Biochemist: The target is ribosome-binding factor A from Oceanospirillales: MSREFKRTDRIGEQLQKELAQLIQFQVKDPRLGMVTVNHVRISPDLGHADVFVTVLGKDSEAEAKDDLAVLNSATGFLRREVGKAIKMRVLPQLRFRYDTSLVQGQKLSSLIEKAVSEDKARNQDDSADQNQQED

The starting design is an 86-residue minibinder: SSLREQVLEKFAEEAGKTKQLIPEAIYKRFMKYAGKLSDEKLREILKDDKLIKEAVEYLKRYNQAETEEEAKKVLRDFDRFLEENQ

Here is the predicted structure of the unmutated complex.
Amino acid sequence: MSREFKRTDRIGEQLQKELAQLIQFQVKDPRLGMVTVNHVRISPDLGHADVFVTVLGKDSEAEAKDDLAVLNSATGFLRREVGKAIKMRVLPQLRFRYDTSLVQGQKLSSLIEKAVSEDKARNQDDSADQNQQED
Amino acid sequence: SSLREQVLEKFAEEAGKTKQLIPEAIYKRFMKYAGKLSDEKLREILKDDKLIKEAVEYLKRYNQAETEEEAKKVLRDFDRFLEENQ
Repeated sequence: MSREFKRTDRIGEQLQKELAQLIQFQVKDPRLGMVTVNHVRISPDLGHADVFVTVLGKDSEAEAKDDLAVLNSATGFLRREVGKAIKMRVLPQLRFRYDTSLVQGQKLSSLIEKAVSEDKARNQDDSADQNQQED
Repeated sequence: SSLREQVLEKFAEEAGKTKQLIPEAIYKRFMKYAGKLSDEKLREILKDDKLIKEAVEYLKRYNQAETEEEAKKVLRDFDRFLEENQ
């Protein structure tokens, strides 16, 4: 890993910590669930930071839709406050996104299992495969 | 619960309808304002949404402000709005 990538990874880790603390201690919103900031990905041009979150008790982006809307309503506030702790000349614009990494892994595994099952069915029998996937 | 608590709850409910995060700086100002009001004014606020909806518009501006200067101006405007509505 290059020295530049290590520096960007450290900035992302610092943003993660600062955003988590800010959301926990400087927000008075009872409708916002318990948010975990899992990872921050900074774009190569340093213009944007994707902030990946999960919400306790919510297992999908659809269930966390309102929490994401609340966080994204205040990216100006959050960026200003984080900028006080992080010494960068220009802070990236924040975008809050639901962390789907577990869901994506499960979806890929299901597609692989379906493809294997379909190959087995073609080799052994004409029976139709009626499995359906849910997102 | 007290009339002041009900007014604070109504503010949080209205912010929630518009998906607005409530920073501590905004909440503390509104809480202090509600603490200064007579029971008659508190009942007016509970009866009619207008003041609460206007307060939420200041909240939206604060959340969206790009710079500290803009954010400070919004807080000054919010303070004036609250003072004018005592």

How does it sit?

Structural biologist: The structures and binding effects here are all computed, not measured, and may be mistaken. A binder loop places L21 against target V27, V70, L71, A74 and F77, while binder I22 and E24 pair backbones with target K28 and Q26. Further along, binder Y62 packs on target F77, and N63 pairs with the backbone of target G76 and F77.

Biochemist: Taking that as the reference, is predicted binding lower or higher after Q20G and Y27F?

Structural biologist: Much lower, with no reliable pose. In the reference, Q20's backbone hydrogen-bonds to target R31, and Y27 in helix 2 packs on target K28. Glycine may loosen the loop, or the tyrosine hydroxyl may matter; this mutant cannot separate the two.

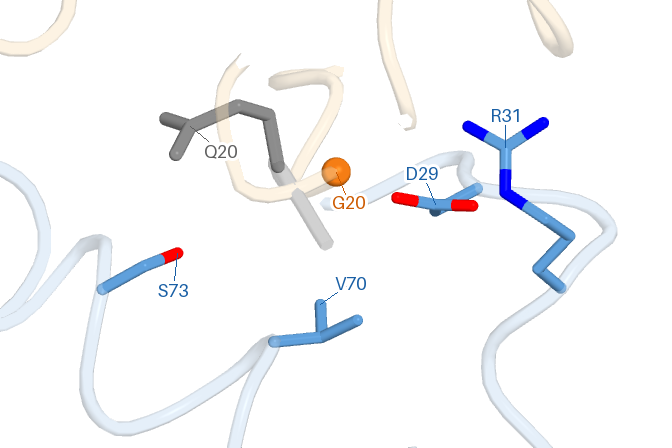
Q20G beside target D29, R31, V70 and S73, with the old side chain gray, the new one orange and target residues blue. Each close-up shows one of several predicted models, with close polar atoms joined by dashes; the text counts only contacts that most of the models share.

Biochemist: Do E24K and A71G impair binding?

Structural biologist: No, they improve predicted binding. In helix 2, K24 keeps the Q26 contacts, stops packing on target K28 and adds a hydrogen bond to target F25's backbone, a plausible gain. In helix 5, G71 only grazes target R80, where alanine packed. Either could contribute, and both enter the reference.

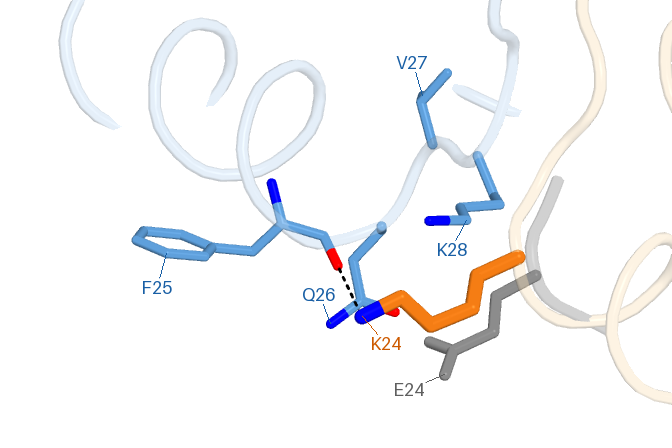
E24K with target F25, Q26, V27 and K28.

Biochemist: Up, down or flat after K24I and Y62W?

Structural biologist: Sharply down in the prediction, without a dependable pose. Isoleucine lacks the amino group to bond with target F25's backbone. At 62, in helix 4, tryptophan may be too bulky beside target F77 and R80.

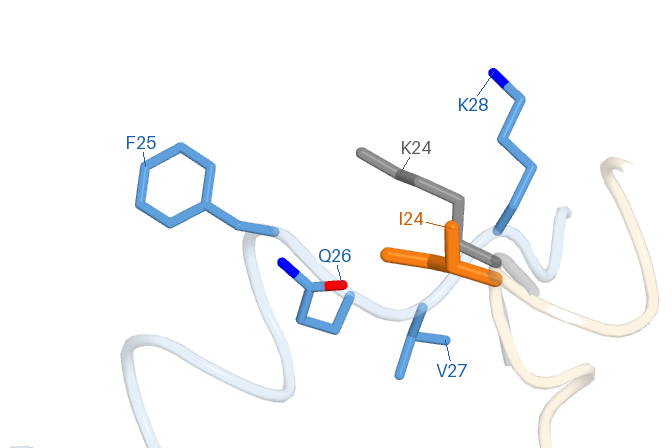
K24I, overlaid on the earlier pose, with target F25, Q26, V27 and K28.

Biochemist: Is binding enhanced by A12G, E68D and G71D?

Structural biologist: No, it is predicted to be greatly diminished. G12, in helix 1, loses alanine's packing on target P30. The shorter D68, in helix 5, loses the salt bridge to target K84. D71 gains one with target R80 but lies near the like-charged target E81, so the new bridge apparently cannot offset the costs.

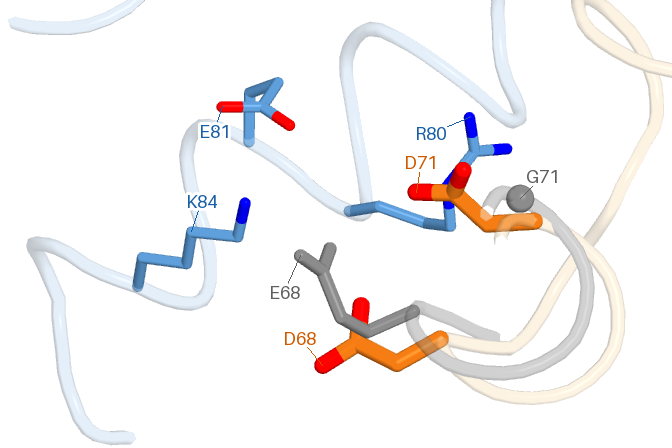
E68D and G71D with target R80, E81 and K84.

Biochemist: Is binding lower or higher with Y62E and E66Q?

Structural biologist: Neither; the prediction is essentially the same. E62 trades packing on target F77 for a salt bridge with target R80, and the two may balance. Loop residue 66 makes only glancing contacts either way, and K24 loses its bond to target F25. The reference stays.

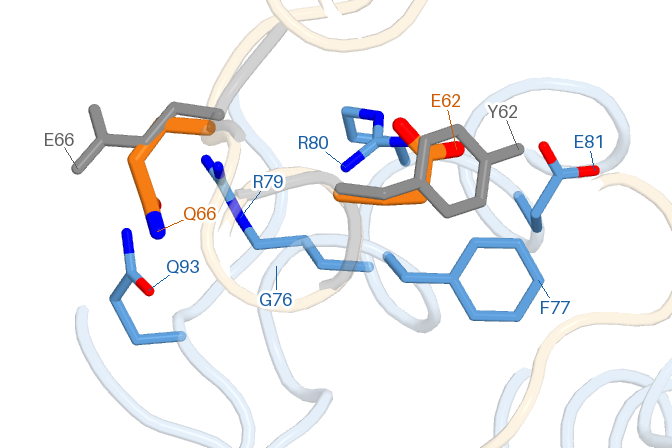
Y62E and E66Q with target G76, F77, R79, R80, E81 and Q93.

Biochemist: Do L21R and E68N impair binding?

Structural biologist: Yes, severely in the model, which finds no convincing pose. Arginine would bring a charge into leucine's hydrophobic site among target V27, V70, A74 and F77. Asparagine also removes the charge that pairs with target K84.

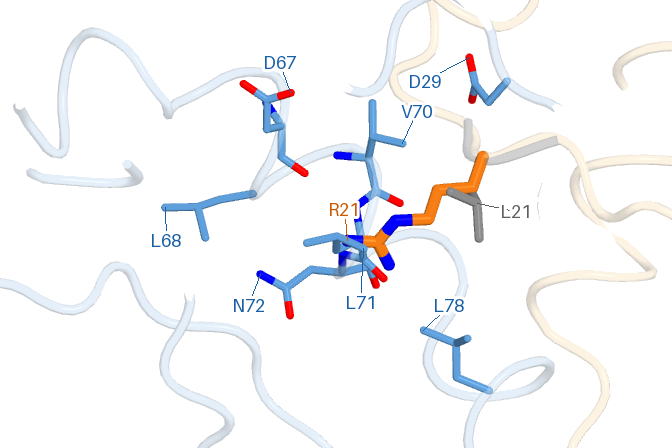
L21R, overlaid on the earlier pose, with target residues including D29, V70, L71 and L78.

Biochemist: Up, down or flat for E13L and I22L?

Structural biologist: Well down, as computed. L13, in helix 1, loses a faint contact with target R31. L22 keeps the bonds to target K28 and D29 and adds packing on K28, while E68 no longer sits close to target E81. These contacts do not explain the drop.

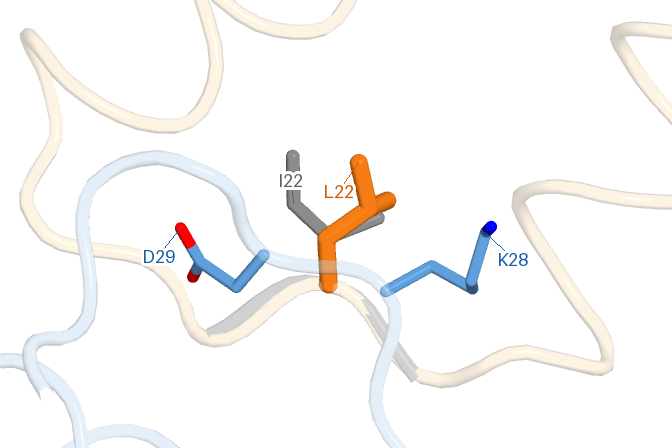
I22L with target K28 and D29.

Biochemist: Is binding enhanced by A12Y and Y62H?

Structural biologist: Yes, the prediction improves. Y12 packs on target P30 as alanine did, but offers a broader surface. H62 keeps the F77 packing and the backbone bond to target R80, and adds a side-chain hydrogen bond to R80. A compact polar ring seems to suit both neighbours, though either replacement could be responsible. This mutant becomes the reference.

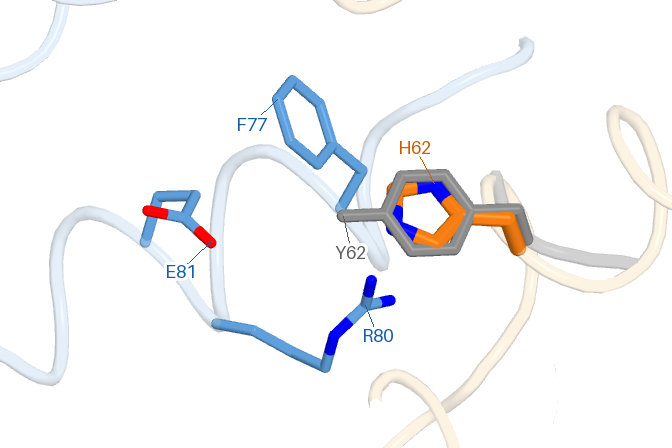
Y62H with target F77, R80 and E81.

Biochemist: Lower or higher after L21G, P23A and K24R?

Structural biologist: Predicted binding is far lower, and the pose is uncertain. Glycine removes the leucine's hydrophobic contacts, and alanine replaces a rigid loop proline that packs on target F77. Arginine keeps the charge at 24 but changes its shape. Lost packing is a likely cause.

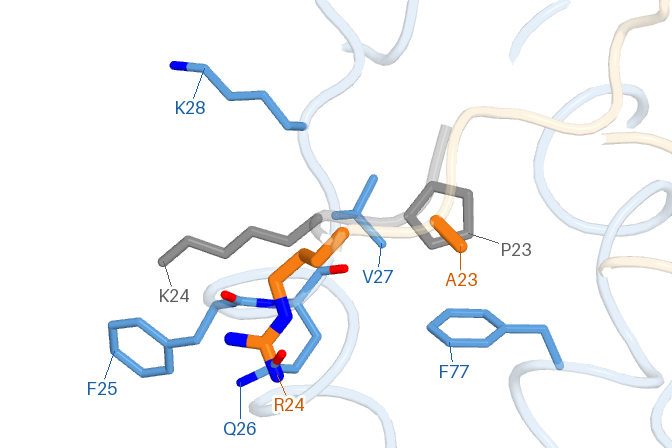
K24R and P23A, overlaid on the earlier pose, with target F25, Q26, V27, K28 and F77.

Biochemist: Do I22T, A34L and E66Q impair binding?

Structural biologist: No, modelled binding improves, and all three join the reference. T22 keeps isoleucine's contacts and adds a side-chain hydrogen bond to target D29, as suits a hydroxyl beside a carboxylate. Residue 34, in helix 2, has no lasting target contact before or after, and Q66 gives up a salt bridge with target R79. Meanwhile, Y12 gains a bond to target K28's backbone and L21 packs on target L71. Threonine is a plausible contributor, but is not tested alone.

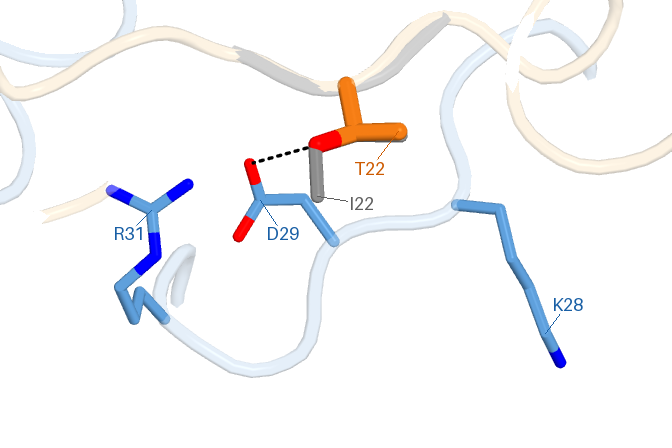
I22T with target K28, D29 and R31.

Biochemist: Up, down or flat with Y12A, K19R and E68L?

Structural biologist: Steeply down, and the predicted pose changes. In the reference, Y12 engages target K28 and P30, loop residue K19 forms a salt bridge with target D66, and E68 another with target K84. Now A12 packs on target M34, R19 brushes target N38, H39 and L102, and L68 has no stable contact. Disturbing several anchors together may let the binder shift.

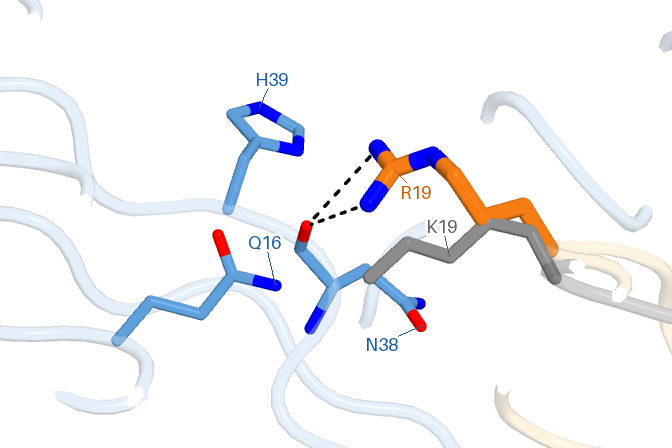
K19R with target Q16, N38 and H39, the old binder overlaid on the new pose.

Biochemist: Is binding enhanced by L21H and A65W?

Structural biologist: No, it is predicted to fall a long way, with no trustworthy pose. Histidine is polar for the site lined by target V27, V70, L71 and A74. Tryptophan may also crowd the loop where A65's backbone bonds to target R80.

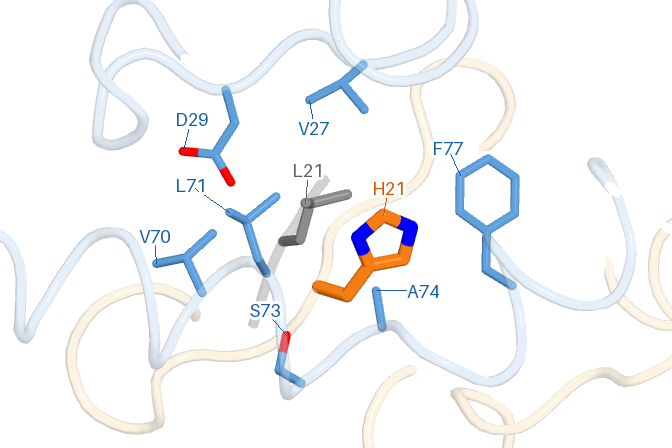
L21H, overlaid on the earlier pose, with target residues including V27, V70, L71, A74 and F77.

Biochemist: Lower or higher after K24R and Y27D?

Structural biologist: Far lower by prediction, and no clear pose emerges. Arginine may not reproduce lysine's fit at target F25 and Q26. Aspartate could in principle attract target K28, but it removes the ring that packs there.

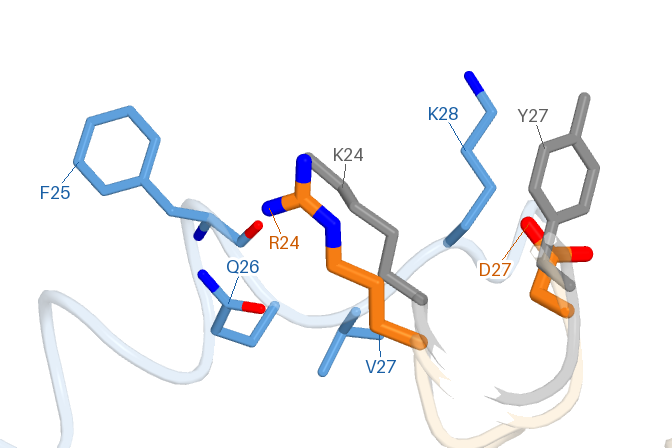
K24R and Y27D, overlaid on the earlier pose, with target F25, Q26, V27 and K28.

Biochemist: Do G16A, L21N and T22I impair binding?

Structural biologist: Yes, heavily in the model, leaving the pose unresolved. Alanine adds a methyl in helix 1 near target R31, asparagine puts a polar amide in leucine's site, and isoleucine removes the hydroxyl that bonds to target D29. Earlier references dock with I22, so suspicion falls more on the other two.

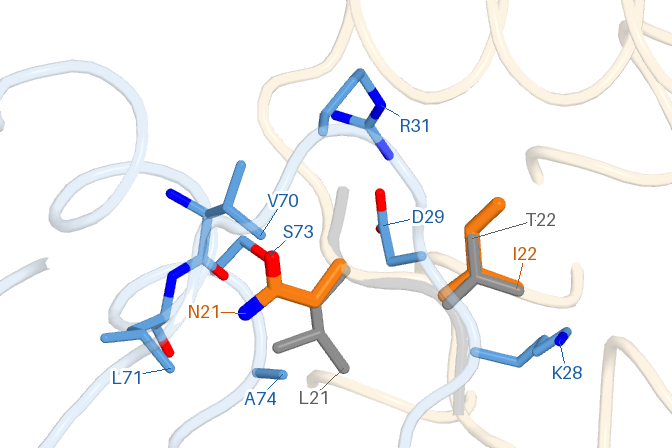
L21N and T22I, overlaid on the earlier pose, with target residues including K28, D29, V70, L71 and A74.

Biochemist: Up, down or flat for A15V, K19F and Y27D?

Structural biologist: Predicted binding is markedly down. F19 packs on target D66, A69 and V70 but cannot form the salt bridge. D27 only skims target K28, and V15, in helix 1, loses a light contact with target R31. Y12 loses its contacts too, and the backbone bond to R31 passes from Q20 to G16. The added packing seems a poor exchange.

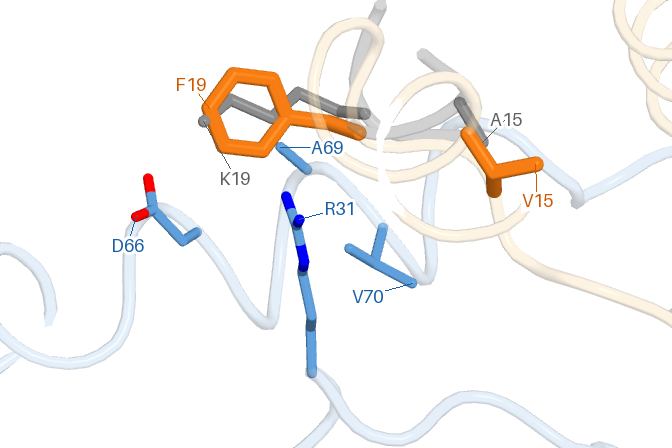
K19F and A15V with target R31, D66, A69 and V70.

Biochemist: Is binding enhanced by L21V and T67E?

Structural biologist: No, it is computed to be much diminished, with no settled pose. Valine is hydrophobic, but perhaps too short to span target V27, V70, L71 and A74. Loop residue T67 only grazes target R80, and glutamate's effect there is unclear.

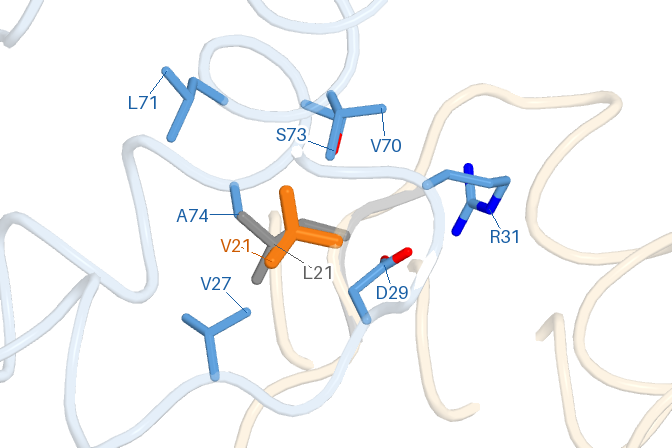
L21V, overlaid on the earlier pose, with target residues including V27, V70, L71 and A74.

Biochemist: Which design is best overall?

Structural biologist: The last reference, carrying A12Y, I22T, E24K, A34L, Y62H, E66Q and A71G. It is predicted to bind far better than the start, with a confidently modelled interface: SSLREQVLEKFYEEAGKTKQLTPKAIYKRFMKYLGKLSDEKLREILKDDKLIKEAVEYLKRHNQAQTEEEGKKVLRDFDRFLEENQ

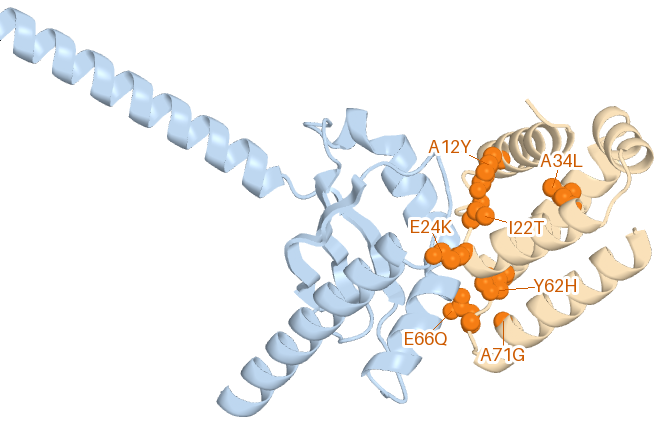
The final complex, with the target pale blue, the binder pale orange and side chains that differ from the start as orange spheres.

Biochemist: What does this target want from a binder?

Structural biologist: The predictions favor leucine at binder position 21, against target V27, V70, L71 and A74. Every mutant changing it loses a reliable pose, though each carries other replacements too. Around it, they favor lysine at 19 for target D66, a hydroxyl at 22 for D29, proline at 23 for F77, lysine at 24 for the F25 backbone, and tyrosines at 12 and 27 for P30 and K28. Backbone bonds from binder 20, 22, 24, 63 and 65 complete the fit.

On the other flank, they favor histidine at 62 for target F77 and R80, with glutamate apparently tolerated, and glutamate at 68 to reach target K84. They argue against smaller or polar residues at 21, against giving up the salt bridges at 19 and 68, and, more tentatively, against tryptophan at 62 or 65 and aspartate at 27.